Recognition of a Cas2 surface by an antibody Fv

A surface that mixes charged and greasy side chains poses a chemical problem: a binder must cover the hydrocarbon without stranding charges it pulls out of water. The target here, the CRISPR-associated endoribonuclease Cas2 from a Planctomycetaceae bacterium, sets leucines among arginines and acidic residues. All structures and binding effects described are computed, not measured.

Target sequence: MSVWIAAYDIADDKRRSRVASVLLRLGQRIQDSVFVLHLEPEDLPALRLELGAELARDDLFDLYPVDQRGHRSQWRWQRPIDEYNPVIDLD

Starting Fv: VH: EVQLVESGGGLVQPGGSLRLSCAASGLTLSYYAMSWVRQAPGKGLEWVSVFYNGGQTYNADSVKGRFTISRDNSKNTLYLQMNSLRAEDTAVYYCARIRLFNSFDVWGQGTTVTVSS VL: DIQMTQSPSSLSASVGDRVTITCRASQSIRIMLNWYQQKPGKAPKLLIYAASTLQSGVPSRFSGSGSGTDFTLTISSLQPEDFAIYYCQEGDTDSNTYTFGPGTKVDIK

The predicted pose of the binder on its target:
């Protein structure tokens, strides 16, 4: 299991909703267009295929891996959260 | 090692209520969309309800207004509150994880709900 | 909502036979079609997602094809353990529903 940051800029409302729907199955929204994903190594090719079916030529989509050192160094300004909260938990 | 274990099924009269539980081990429920799927005796699979990570929930038309899906992250447990039960709700209820292409890739063994007078 | 049909409703075949099961969606679901196997008394098991992608651990004799509205599950050489009911399921992202086909029962002679 590895942690990724997904970020997008999609003008079309329907395509943006579809992309968000894909990402909500695999992780948590942390900003309007930014998600933390929890992926296994074999998930990446299939995820790219599913996102490719939703994205258009002018859409922007980025994936960045977060290794454990980077994860432990994270800094966040967030609303108060519960003791164990799925909004932002990068383990 | 990844397991979903449903519980809370049983015999109930029409109009009654039950709450089903799905306890997860080997996976963190709050990372994934989760669903209930049911199967009436001798019948096919029927999707019942989904809980998305953002807290959005959706129900099949056949249970809308009667069933409520919820999640307790501290207990790593998914719930289905079933009210106003009818004979046609008699089924095995499965808890499942939703992943790529809206597929159900992990399933519990199911819990049986019987609604009869 | 998207309606799913399957054909045939049941079939009998011999070990070694090539078996083909079809699934039809009432509107295009692109490649958002998943296949499941269910044996008596067991939970369903995901076989294929995205119309043609084999789930990890599934034998290579299973394959899927199709897009749009018409999809096919093929078992290239039927084995005794393939006695089961097979379901298709739409994964369309526009709806917030998850419709299964009615199932195809495969009996081995």

Binder residues are marked HC (heavy chain) or LC (light chain) and numbered sequentially along each chain; unmarked residues belong to the target. Each trial alters the current lead, initially the starting Fv.

The first trial replaces Y with F at LC position 49, a framework site resting against A46. The binder with this replacement is predicted to match the current lead, which stays. Phenylalanine keeps the contact, so the hydroxyl seems dispensable.

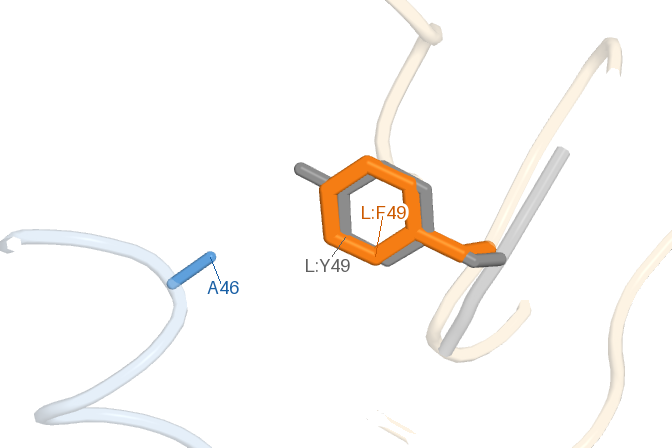
Y to F at LC position 49 beside A46, with the old side chain gray, the new one orange and target residues blue. Each close-up shows one of several predicted models, with close polar atoms joined by dashes; the text follows the consensus of the predictions, so the two can differ.

Next comes A to E at HC position 33, where alanine in CDR-H1 lies against R25. Carrying it, the binder is expected to bind worse than the current lead. The glutamate cannot be placed reliably. Despite the neighboring positive charge, there may be room only for a small side chain.

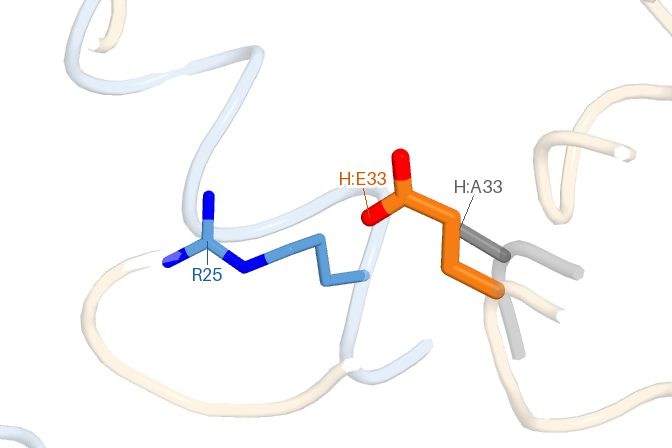
A to E at HC position 33, with R25.

The third trial combines R to K at HC position 99 with T to V at LC position 93. The CDR-H3 arginine touches L26, pairs with D43 and hydrogen-bonds to R25 through its backbone; the CDR-L3 threonine hydrogen-bonds to E54. With both replacements in place, the binder is modelled to bind better and becomes the current lead. Lysine keeps the arginine's contacts and adds a salt bridge to E40, while valine leans on R18. HC R97 also pairs with E40, and HC Y32 reaches L26. Fuller pairing of the acidic patch may help, but neither replacement can be credited alone.

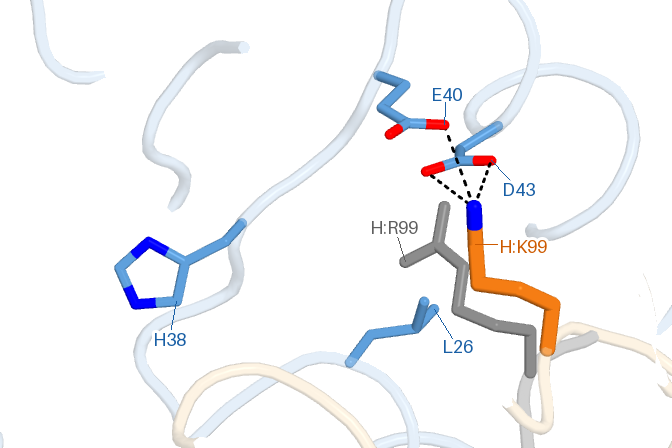
R to K at HC position 99, with L26, H38, E40 and D43.

F to H at HC position 101 is tried with T to F at LC position 53. The phenylalanine lies against L49 and E50, its backbone bonding to E50; the threonine grazes L49. Under these replacements, the predicted interface becomes far weaker. Histidine bonds to the A46 backbone but leaves L49, which LC F53 now touches, and the bridge from HC R97 to E40 disappears. A polar ring may suit this greasy spot poorly, though either change could be responsible.

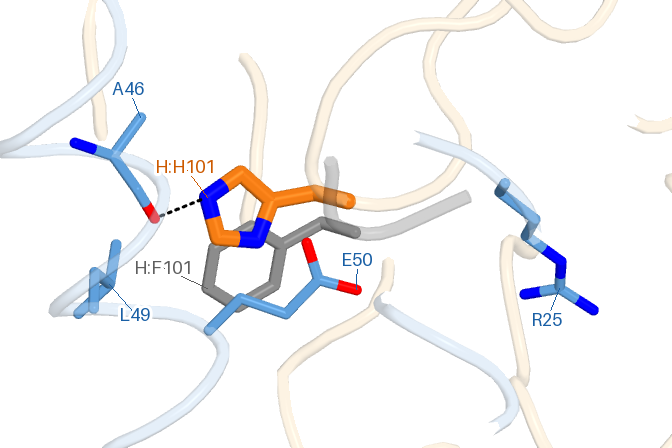
F to H at HC position 101, with R25, A46, L49 and E50.

Another trial pairs L to I at HC position 100 with D to E at LC position 94. The leucine nestles among L26, D43, A46 and L47; the aspartate bridges K14 and R18. Should both be adopted, the target is expected to be held more weakly. Isoleucine loses D43, glutamate loses K14, and backbone bonds from HC S30 and HC Y31 vanish. Even conservative changes of shape apparently disturb the fit, although their separate effects are unknown.

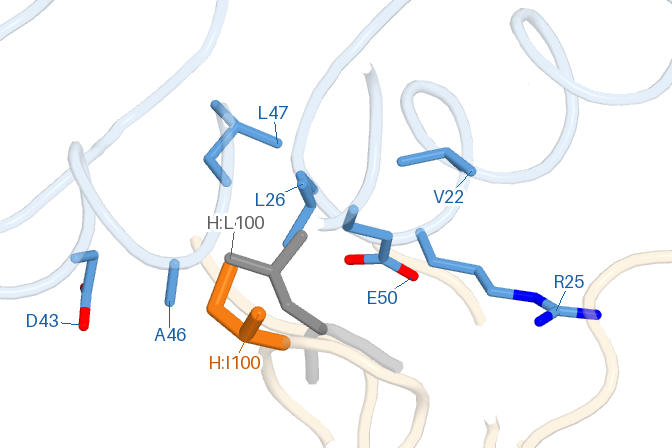
L to I at HC position 100, with surrounding residues including L26, D43, A46 and L47.

N to W at HC position 102 replaces an asparagine that touches and hydrogen-bonds to R25. With tryptophan introduced, the computed affinity falls. The indole lies against S21 and R25 without that bond, and HC Y52 loses its contact with R25. Bulk seems a poor substitute for a compact polar partner.

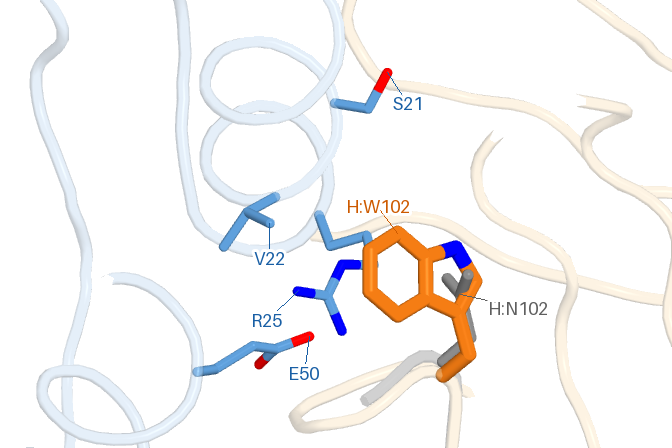
N to W at HC position 102, with S21, V22, R25 and E50.

Y to R at HC position 32 comes with D to E at LC position 94 again. The tyrosine touches M1 and L26 and bonds to the H38 backbone; the aspartate pairs with K14 and R18. The binder with these replacements is predicted to underperform the current lead. Arginine gains a bridge to D43 but leaves L26, glutamate again loses K14, and HC Y31 and HC K99 lose backbone bonds. The new ion pair probably cannot repay these losses, but blame cannot be apportioned.

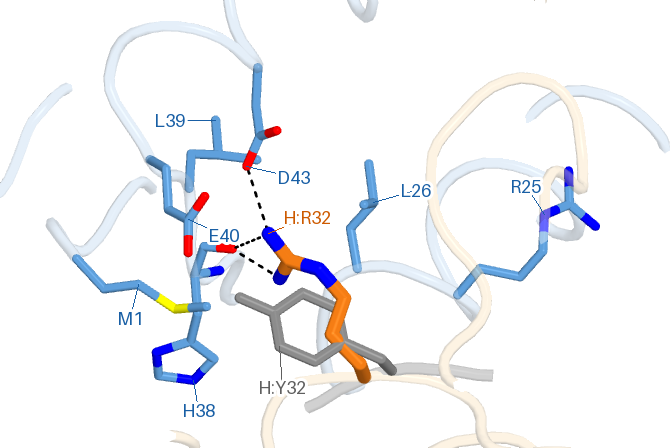
Y to R at HC position 32, with neighbors including M1, L26, H38 and D43.

In Y to K at HC position 31, the outgoing tyrosine rests on H38 and shares a backbone hydrogen bond with G27. Carrying lysine, the binder is expected to bind worse. Lysine touches M1 instead, the binder shifts, and neighboring backbone bonds to Q28 and R25 break. The ring may hold CDR-H1 in register with the target's strand.

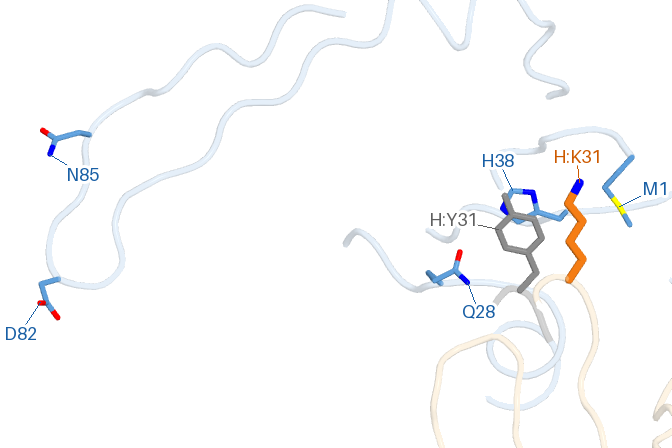
Y to K at HC position 31, with neighbors including M1, Q28 and H38.

Q to I at HC position 56 alters a CDR-H2 residue that only brushes L24. With isoleucine in place, the binder is modelled to bind better and becomes the current lead. The new side chain merely skims L24 and P86, so the contacts do not explain the gain.

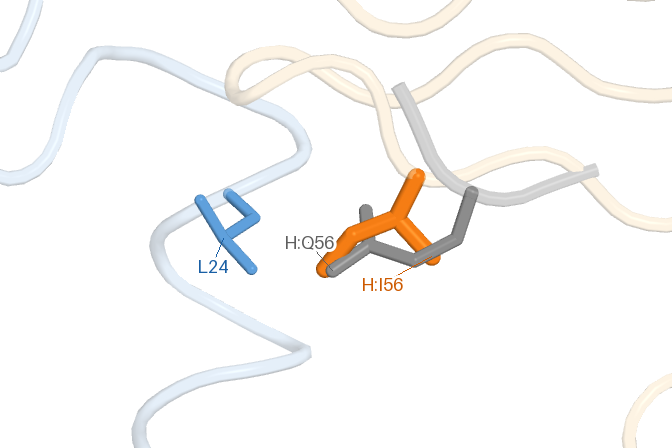
Q to I at HC position 56, with L24.

K to N at HC position 99 removes the lysine that touches L26 and bridges E40 and D43. Under this replacement, the predicted interface becomes weaker. Only the backbone bond to R25 survives, and HC R97 loses E40 too. The acidic patch appears to need a long, positive side chain.

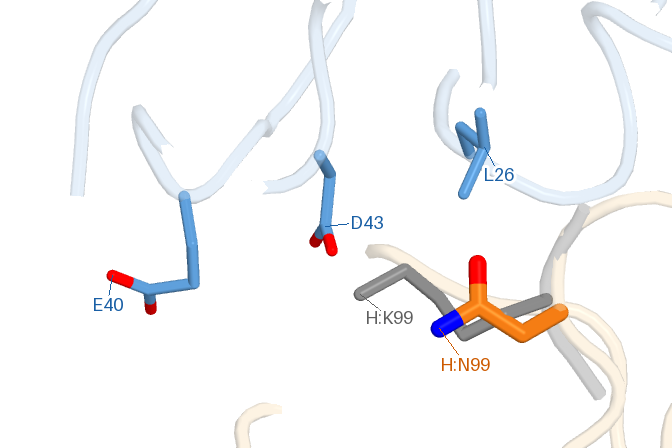
K to N at HC position 99, with L26, E40 and D43.

G to D at HC position 54 changes a CDR-H2 glycine in faint contact with P86. Should it be adopted, the target is expected to be held about equally tightly, so the current lead keeps glycine. Aspartate lies against L24 but gains no charged partner, which may explain the indifference.

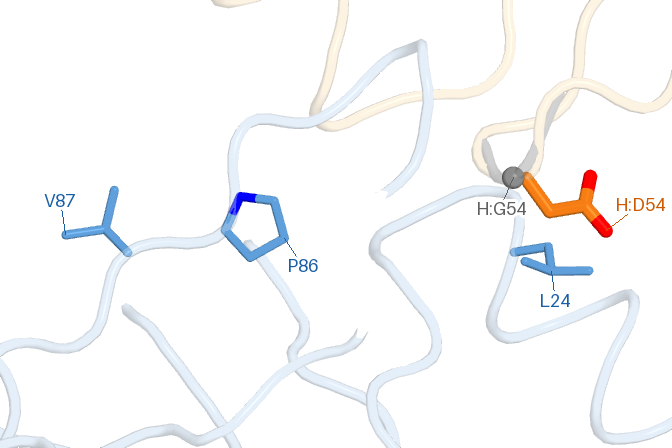
G to D at HC position 54, with L24, P86 and V87.

M to Y at LC position 32 replaces a CDR-L1 methionine with no lasting target contact. With tyrosine introduced, the computed affinity rises, and this design becomes the current lead. Tyrosine lies against E50 and E54 and hydrogen-bonds to both. Its ring probably covers their hydrocarbon stems while the hydroxyl engages the carboxylates.

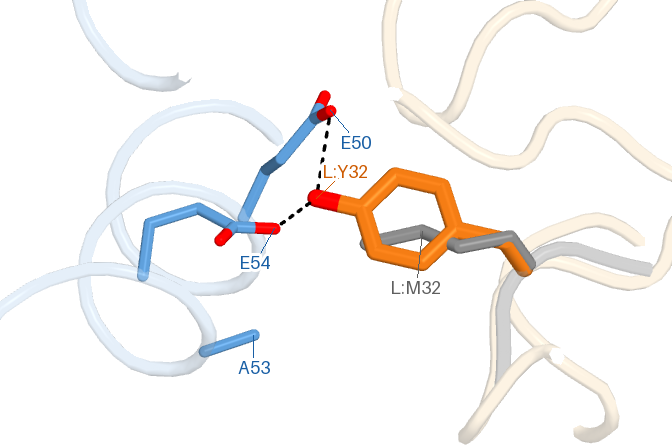
M to Y at LC position 32, with E50, A53 and E54.

Y to K at LC position 32 then exchanges that partner of both glutamates for a cation. The binder with lysine is predicted to underperform the current lead by a wide margin. Lysine bridges to E54 but gives up E50, suggesting that charge alone cannot replace the ring's packing and hydrogen bonds.

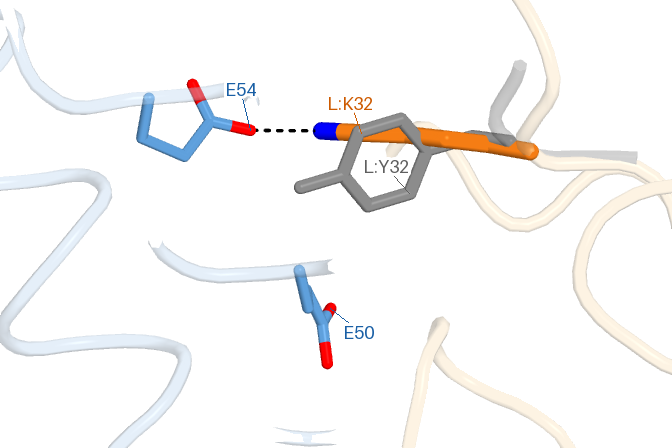
Y to K at LC position 32, with E50 and E54.

R to G at LC position 30 accompanies Y to F at LC position 32. The arginine, though near the like-charged R18, bridges to E54 and bonds to the A53 backbone; the tyrosine engages E50 and E54. Carrying both replacements, the binder is expected to bind far worse. Glycine makes no stable contact and phenylalanine only rests on E50. Abandoning E54 is a likely cause, with each replacement's share unresolved.

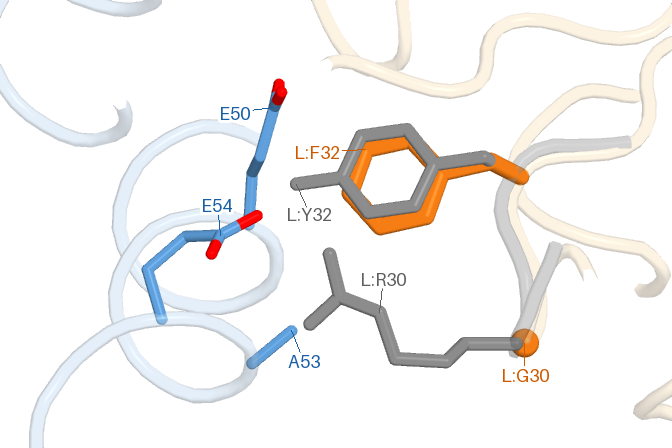
R to G at LC position 30 and Y to F at LC position 32, with E50, A53 and E54.

F to Y at HC position 101 adds a hydroxyl to the ring lying against L49 and E50. With it in place, the binder is modelled to bind far worse. Tyrosine gains a bond to the E50 backbone but loses L49, as histidine does, and HC L100 leaves L26. This site apparently prefers a wholly nonpolar ring.

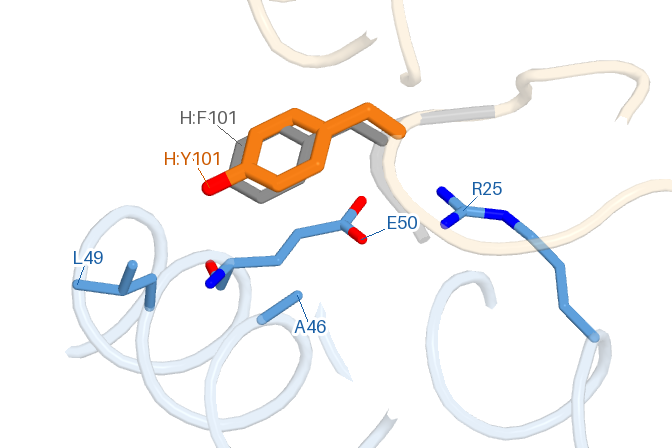
F to Y at HC position 101, with R25, A46, L49 and E50.

The best design carries HC I56, HC K99, LC Y32 and LC V93. It is predicted to bind far better than the starting Fv, with a confidently modelled interface.

Final Fv: VH: EVQLVESGGGLVQPGGSLRLSCAASGLTLSYYAMSWVRQAPGKGLEWVSVFYNGGITYNADSVKGRFTISRDNSKNTLYLQMNSLRAEDTAVYYCARIKLFNSFDVWGQGTTVTVSS VL: DIQMTQSPSSLSASVGDRVTITCRASQSIRIYLNWYQQKPGKAPKLLIYAASTLQSGVPSRFSGSGSGTDFTLTISSLQPEDFAIYYCQEGDVDSNTYTFGPGTKVDIK

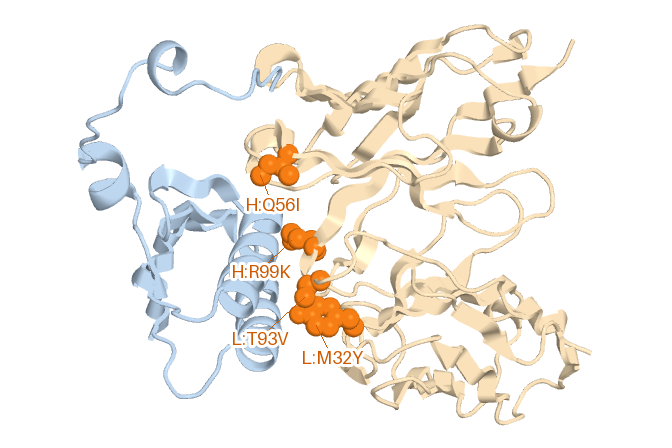
The final complex, with the target pale blue, the binder pale orange and side chains that differ from the start as orange spheres.

For this target, the predictions favor surrounding R25 with small HC A33 and polar HC N102, while aromatic HC Y31 and HC Y32 sit beside H38 and L26. They favor a long cation at HC position 99 for E40 and D43, with HC L100 and HC F101 covering the leucines. On the light chain, they favor tyrosine at position 32 for E50 and E54, supported by LC R30 at E54 and LC D94 at R18, although these last two, like HC Y32 and HC L100, are tested only in combination. Isoleucine is preferred at HC position 56 for unclear reasons. The changes to avoid are crowding R25, adding polarity to the ring beside L49, and trading a well-seated aromatic for a charge simply because an opposite charge lies nearby.